# Reading a Tyrosine-Rich Groove: Notes on a 65-Residue Minibinder

The most distinctive feature of this target site is a tyrosine, the middle one of three in a row, with a tryptophan two positions past the run. The target is a sigma factor-like helix-turn-helix DNA-binding protein from Mycolicibacter, and the sequence used may be only one domain of it. The structures here, and the changes in binding, are a computational model's predictions; nothing was measured.

Target sequence: MTTDDQARLRFDSASSALHRDLTPNRTTVAAALAQLSAEHRTLLHRAYYYGWSTEQIAVDLEIAEGSVKTQLHYALRTLQQTLRDMGPVP

Starting binder sequence: MSSSRSEWEALRRLIPEVYKRGAYSDLEELRRAAADPATSERERRIAERNAERIERFLRRIERRA

Backbone model:
């Protein structure tokens, strides 16, 4: 057993204490995304999977770019709230 | 009610990670469609464009693996 192994264990303990705030992981984010409306999921999918700009999304969905920006903000806020309602990551 | 600044950044980093596994599956399907002789020229061009987009996405999230 090396000094690095013991340092790693101490870092794990410090990480646990630092993660008392609600810090999501990939699995909980996936679950929260599945709970969103289809409209919000589509917006996040286009922005973060396709990497489309708000202008590209606006053309695709045939809505104003300002509306895309507003709806993306609400989709992210809704996702954040959904994650908070699910509780802390184990 | 302003969320913490870093909370928004953490969320924006994790959302793409959700799509990573499906991106590989999507890419395989698109490449298969592009290689299929029965695929129309229009559908092949769409499949190729979408495959390229997914390849760029994967490079962005994997660039310092």

## The starting interface

That central tyrosine is the target's Y49. In the starting model, five binder residues met it: Y19, A23 and D26 from helix 1, and I54 and F57 from helix 2. D26 did so through a hydrogen bond.

Further along helix 1, the binder's L14 and V18 sat against target P24, N25, V29, A30 and L33, a mostly greasy strip. E7 paired with target R84, and W8 covered H73, L76 and R77. Binder R21 lay near target R26, two positive charges side by side. On helix 2, R53 rested on target Y50.

Substitutions were tried in pairs, each pair on the best design so far, called the current lead.

## Helix 1 along the greasy strip

Trial 1 combined E17D and A23D. E17 had packed against target R26, and A23 against Y49. The pair scored far below the starting design in silico, which remained the current lead. The model gave no reliable placement for either aspartate, so the contacts cannot explain the drop. One possibility is that a charge at 23 suits the face of Y49 less well than a small methyl group.

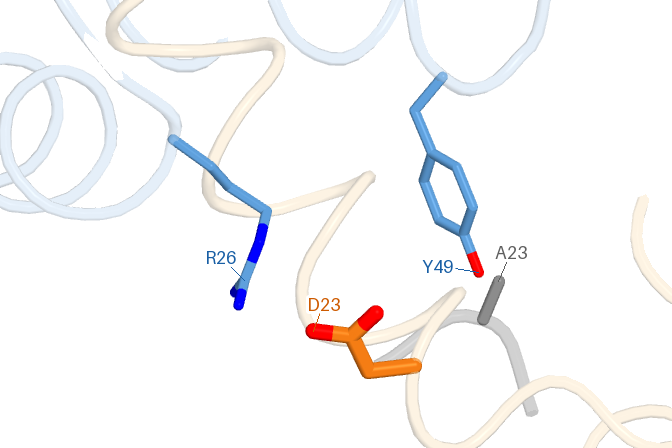
Close-up of A23D laid onto the earlier design's pose, with the old side chain gray, the new one orange and the target's R26 and Y49 blue. Throughout, dashed lines are the polar contacts of just the one model drawn; a bond that most other predictions lack is treated as absent in the text.

Trial 2 paired S3D with L14Q. S3 had no lasting contact with the target, while L14 packed against P24, N25 and V29. Predicted binding was weaker, and the lead stayed. Neither new side chain could be placed with confidence. Glutamine is polar where leucine was greasy, which probably fits poorly beside V29.

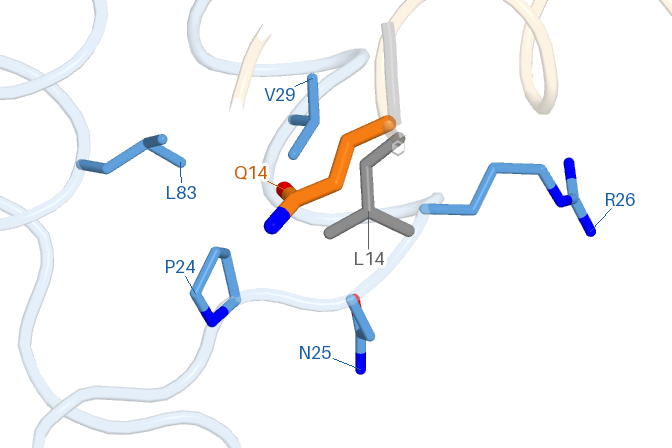
Close-up of L14Q laid onto the earlier design's pose, with target residues including P24, N25 and V29.

Trial 3 joined L14M and D26S. L14 made the same contacts as before, and D26 held its hydrogen bond to target Y49. The double change is predicted to diminish binding severely, so it was dropped. The model was unsure where both new residues sat. Methionine is still greasy, so polarity cannot be the complaint at 14, and the loss cannot be divided between the two positions.

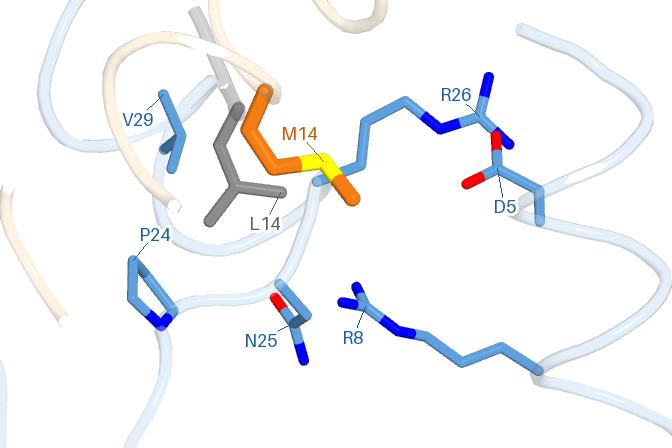
Close-up of L14M, with target residues including P24, N25, R26 and V29.

## Position 53 and the aromatic patch

Trial 4 brought together R12K and R53Y. R12 had packed against target Y48, and R53 against Y50. The result strongly outperformed the starting design in silico, and both substitutions were carried forward in a new lead. K12 lost its steady contact, whereas Y53 kept Y50 and added W52. Nearby, N50 and I54 also reached Y50, and R60 hydrogen-bonded to the backbone of Y49. An aromatic ring among aromatic neighbors is a plausible source of the gain, though the pair was never split.

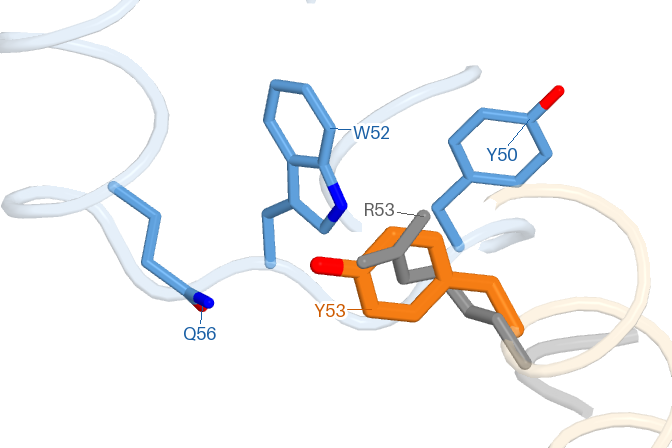
Close-up of R53Y, with the target's Y50, W52 and Q56.

Trial 5 tested S4G with D26Q. S4 had only grazed target Q80 and R84, and D26 still hydrogen-bonded to Y49. Predicted binding was far weaker, and the lead stood. Q26 nevertheless kept the hydrogen bond and even packed against Y49. Elsewhere, L11 lost V29 and I54 lost Y50, but these contacts do not clearly account for so large a fall.

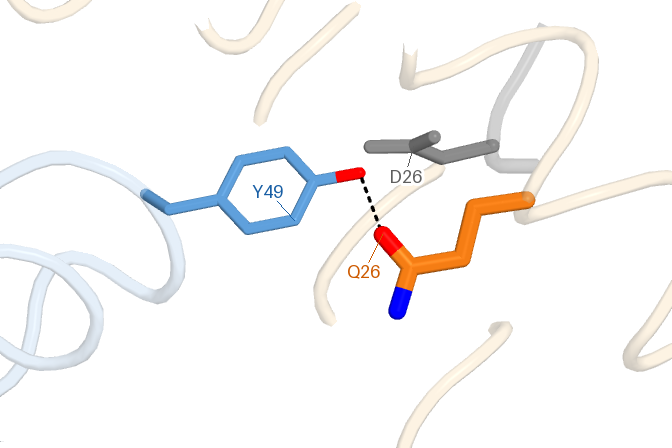
Close-up of D26Q, with the target's Y49.

Trial 6 put L14F alongside Y53R. L14 lay against P24, N25 and V29, and Y53 against Y50 and W52. In silico the pair underperformed the lead by a wide margin and was set aside. Neither new residue had a trustworthy position. Phenylalanine is bulkier than leucine and may crowd the strip, but the return to arginine at 53 could equally be to blame.

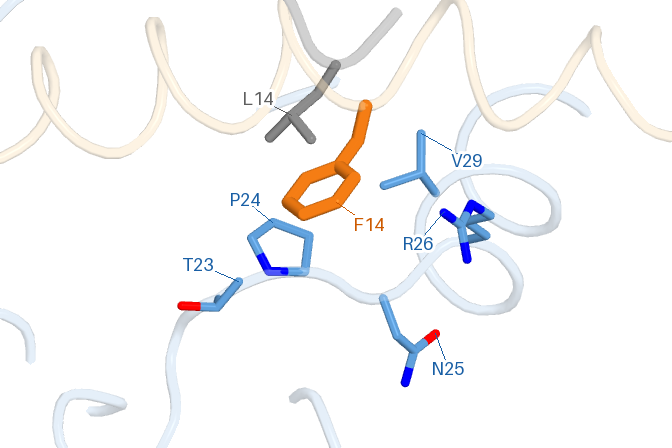
Close-up of L14F, with target residues including P24, N25, R26 and V29.

Trial 7 matched L14P with Y53M, replacing the same two sets of contacts. The variant scored far below the lead in the model, which did not change. Again, neither replacement could be located confidently. Proline tends to disrupt a helix when placed inside one, a likely problem at 14, while methionine gives up the ring at 53.

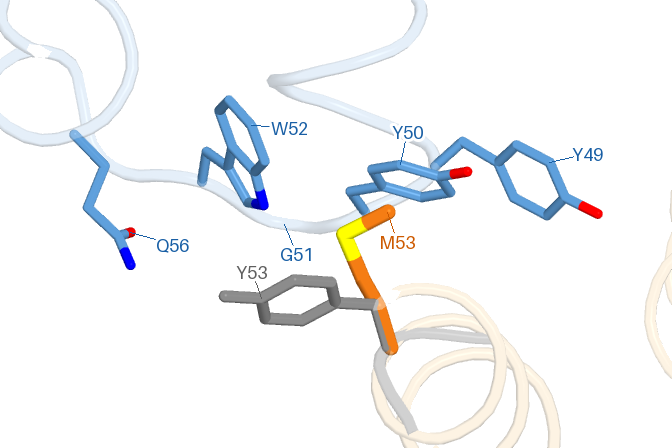
Close-up of Y53M laid onto the earlier design's pose, with target residues including Y50 and W52.

## Position 18, and the charge facing R26

Trial 8 coupled V18S and I54M. V18 had packed against target R26, V29, A30 and L33, and I54 against Y49 and Y50. Predicted binding dropped steeply, and neither substitution was kept. The binder settled in a different pose, with S18 holding only A30 and M54 just brushing T42. Serine is smaller and more polar than valine, which probably costs greasy contact here.

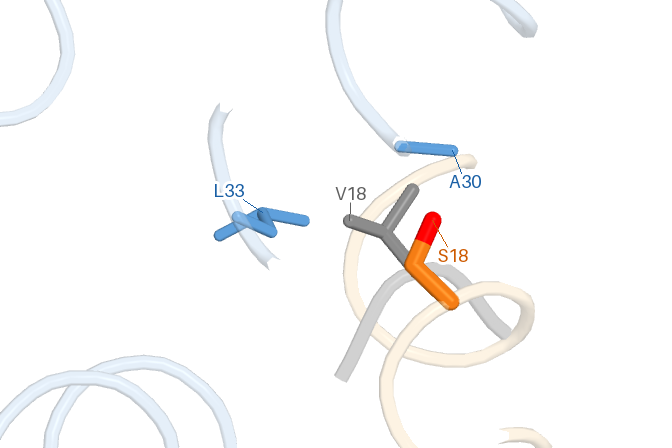
Close-up of V18S, with the old binder laid onto the new pose and the target's A30 and L33.

Trial 9 introduced M1S and R21D. Neither original residue had a steady contact in the current lead. The pair is predicted to boost binding, and it became the new lead. D21 formed a salt bridge with target R26, while S1 still touched nothing consistently. Placing a negative charge near a positive one is the likeliest reason, although the pose also shifted, bringing E7 to P24 and L11 to L83.

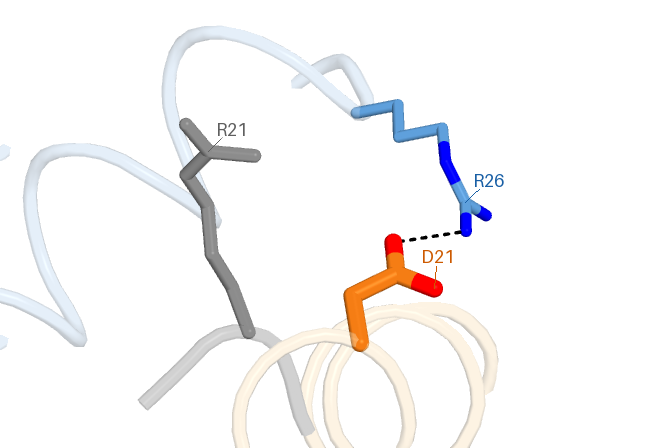
Close-up of R21D, with the old binder laid onto the new pose and the target's R26.

## Tyrosine 53 and its neighbors

In this lead, Y53 was more deeply engaged. It packed against target T42, H45, R46, Y50 and W52, and hydrogen-bonded to H45 and to the backbone of R46.

Trial 10 changed L14M and Y53L together. L14 was packing against N25, R26 and V29, and Y53 had the contacts just described. The double variant scored well below the lead in silico and was not adopted. M14 kept R26 and V29, but L53 reached only W52 and Q56. Leucine has no hydroxyl and no aromatic ring, which fits the loss of contacts at 53.

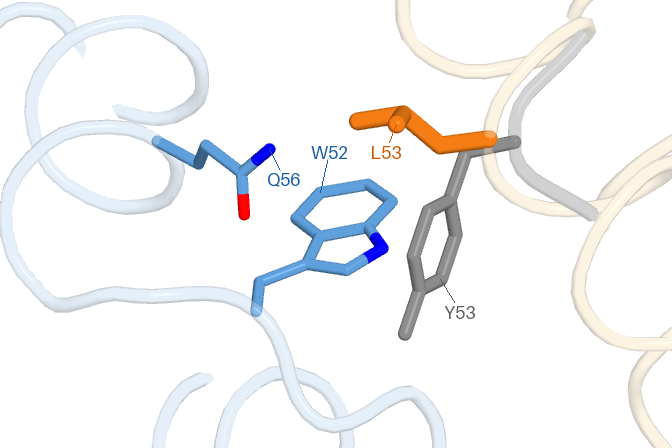
Close-up of Y53L, with the old binder laid onto the new pose and the target's W52 and Q56.

Trial 11 carried P16S and F57N. P16 had packed against Y49, and F57 against H45 and Y49. Binding was predicted to be much weaker, leaving the lead in place. In a changed pose, S16 only skimmed Y48. N57 hydrogen-bonded to the backbone of Y48 and Y49 and touched Y50 and G51. Those polar contacts evidently did not make up for the rest, perhaps because both substitutions removed greasy surface.

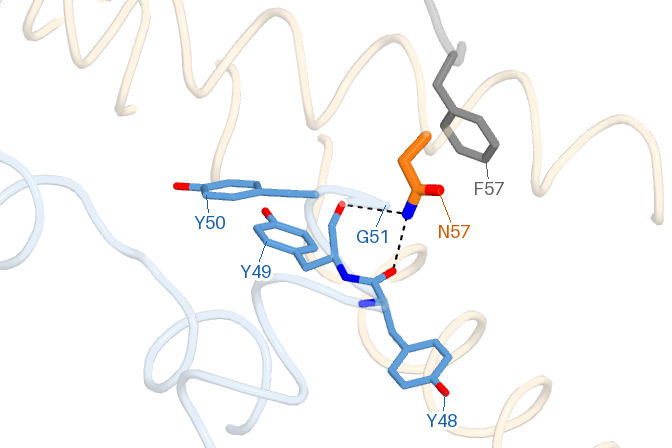
Close-up of F57N, with the old binder laid onto the new pose and the target's Y48, Y49, Y50 and G51.

Trial 12 set E17Q beside Y19H. E17 formed a salt bridge with target R26, which its backbone also hydrogen-bonded. Y19 packed against R41, T42 and H45 and hydrogen-bonded to T42. The model predicted a severe loss of binding, so the lead was retained. Neither new side chain was placed reliably. Glutamine cannot form the salt bridge, but the share owed to each substitution is unknown.

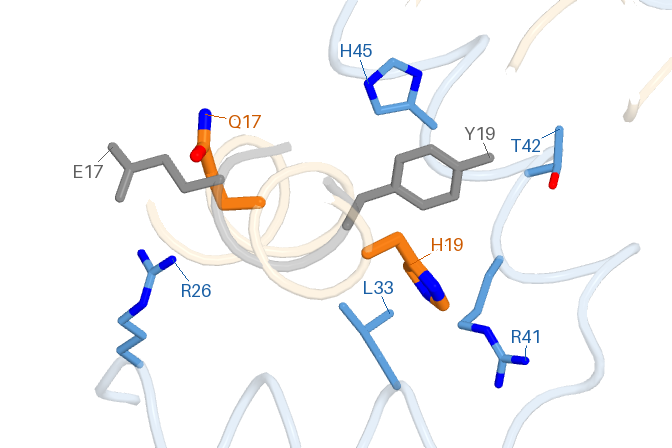
Close-up of Y19H and E17Q laid onto the earlier design's pose, with target residues including R26, R41, T42 and H45.

Trial 13 combined R49E and Y53R. R49 formed salt bridges with target D60 and E62, hydrogen-bonded to the backbone of D60 and packed against L61. Y53 kept its broad set of contacts. The variant fell far short of the lead in silico and went no further. E49 had no steady contact, and R53 barely met Y50, W52 and Q56. A negative charge facing two acids should be repelled, which probably contributed.

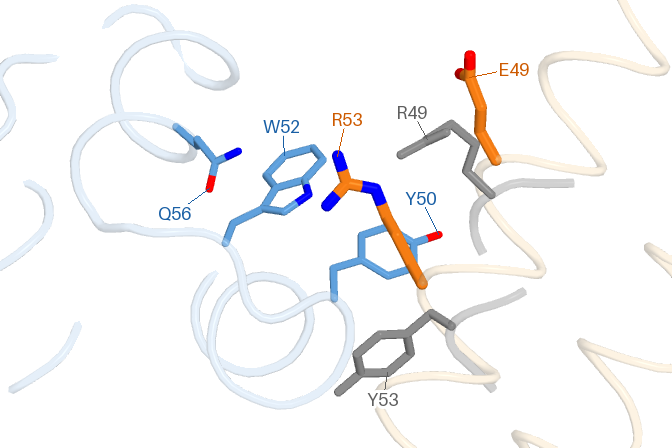
Close-up of Y53R and R49E, with the old binder laid onto the new pose and the target's Y50, W52 and Q56.

## The N-terminal loop and position 17

Trial 14 tried S4L and E29H. S4 had no steady contact, and E29 packed against target A38. Predicted binding was essentially unchanged, and the existing lead was kept. L4 lightly touched Q80 and R84, H29 touched nothing lasting, and several helix 1 contacts were exchanged as the pose shifted. Both positions appear to lie at the edge of the interface.

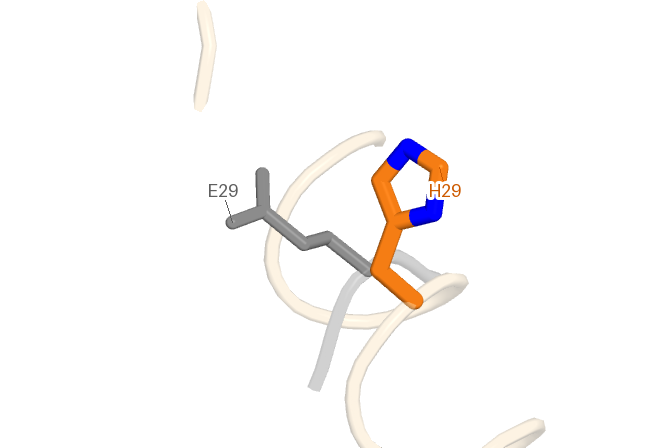
Close-up of E29H, with the old binder laid onto the new pose and no target residue near enough to be drawn.

Trial 15 united S3L and E17L. S3 was free of the target, and E17 still had its salt bridge and backbone hydrogen bond to R26. The pair outperformed the lead in silico and replaced it. L3 now packed against target Q80, while L17 only grazed R26. W8 also gained Q80, L14 regained P24, and I15 reached L44. Added greasy contact may have outweighed the lost salt bridge, but the two substitutions were not separated.

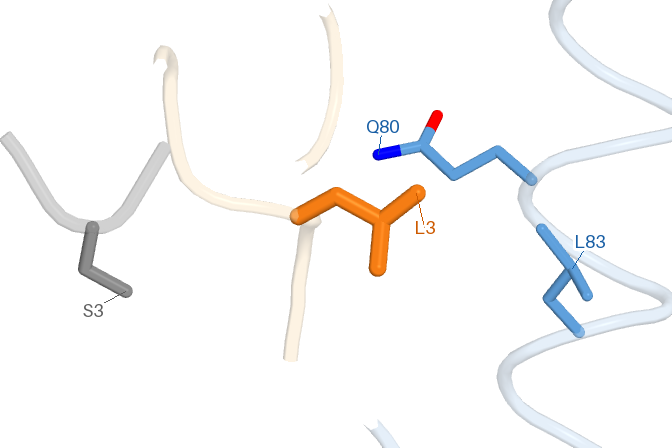
Close-up of S3L, with the old binder laid onto the new pose and the target's Q80 and L83.

Trial 16 applied S1M with Y53R. S1 barely reached target R84, and Y53 retained all its earlier contacts. Predicted binding weakened greatly, and the lead was unchanged. M1 gained a backbone hydrogen bond to R77, but the pose differed and R53 made only faint contact with Y50, W52 and Q56. Loss of the aromatic ring is the likelier cause.

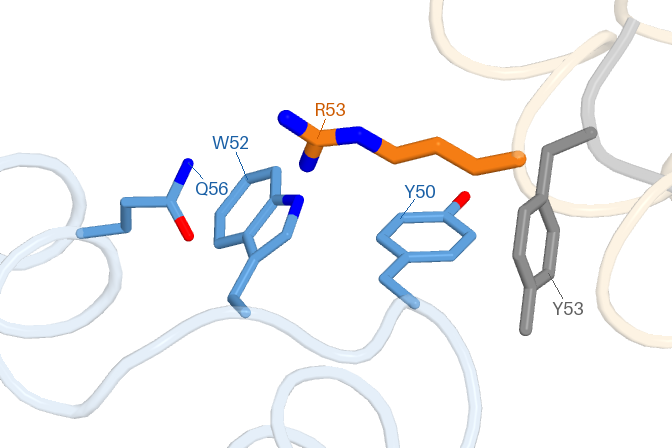
Close-up of Y53R, with the old binder laid onto the new pose and the target's Y50, W52 and Q56.

Trial 17 merged W8L with L17W. W8 had packed against target L76 and Q80, and L17 had only grazed R26. The combination is predicted to diminish binding sharply, and it was rejected. L8 kept L76 but lost Q80, and although W17 packed against R26, L11 lost V29 and L83. The smaller side chain at 8 covers less surface, a probable part of the cost.

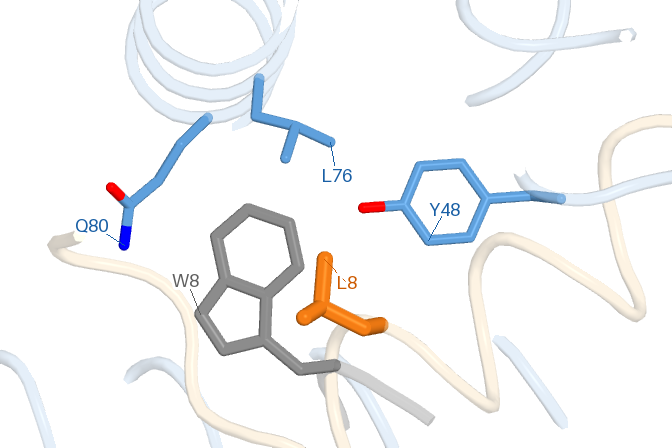
Close-up of W8L, with the target's Y48, L76 and Q80.

## The final design and what this target wants

The best design overall is the lead from trial 15, which carries M1S, S3L, R12K, E17L, R21D and R53Y. Its predicted binding is far stronger than the starting design's.

Final binder sequence: SSLSRSEWEALKRLIPLVYKDGAYSDLEELRRAAADPATSERERRIAERNAEYIERFLRRIERRA

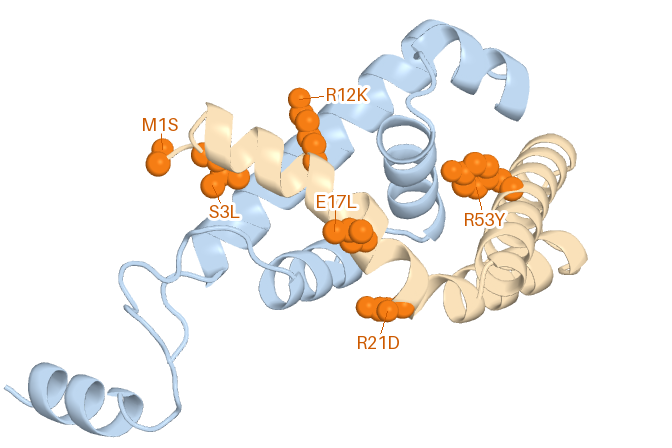
The whole final complex, with the target pale blue, the binder pale orange and the side chains that differ from the start shown as orange spheres.

The predictions favor a tyrosine at binder position 53, set among target T42, H45, R46, Y50 and W52. Arginine, methionine and leucine there all accompanied large losses, though always with a second substitution. Position 14 favors leucine against P24, N25 and V29: glutamine, methionine, phenylalanine and proline all came with losses, again never alone.

Greasy or aromatic side chains also look worth keeping at 8, 18 and 57, and so does the tyrosine at 19, but each was tested only once and in company. Charge should complement the target: an acid at 21 near R26, and a base at 49 facing D60 and E62. The aspartate at 26, which in the final model forms a salt bridge with R41, is best left alone, since serine and glutamine both appeared in much weaker variants.

Position 17 is less simple. Leucine was accepted in a better design despite losing a salt bridge, while aspartate, glutamine and tryptophan appeared only in poor pairs. At the edge, leucine at 3 may help by covering Q80, while positions 4 and 29 tolerated a joint change. The main things to avoid are polar replacements on the greasy strip, loss of the ring at 53, and like charges brought face to face.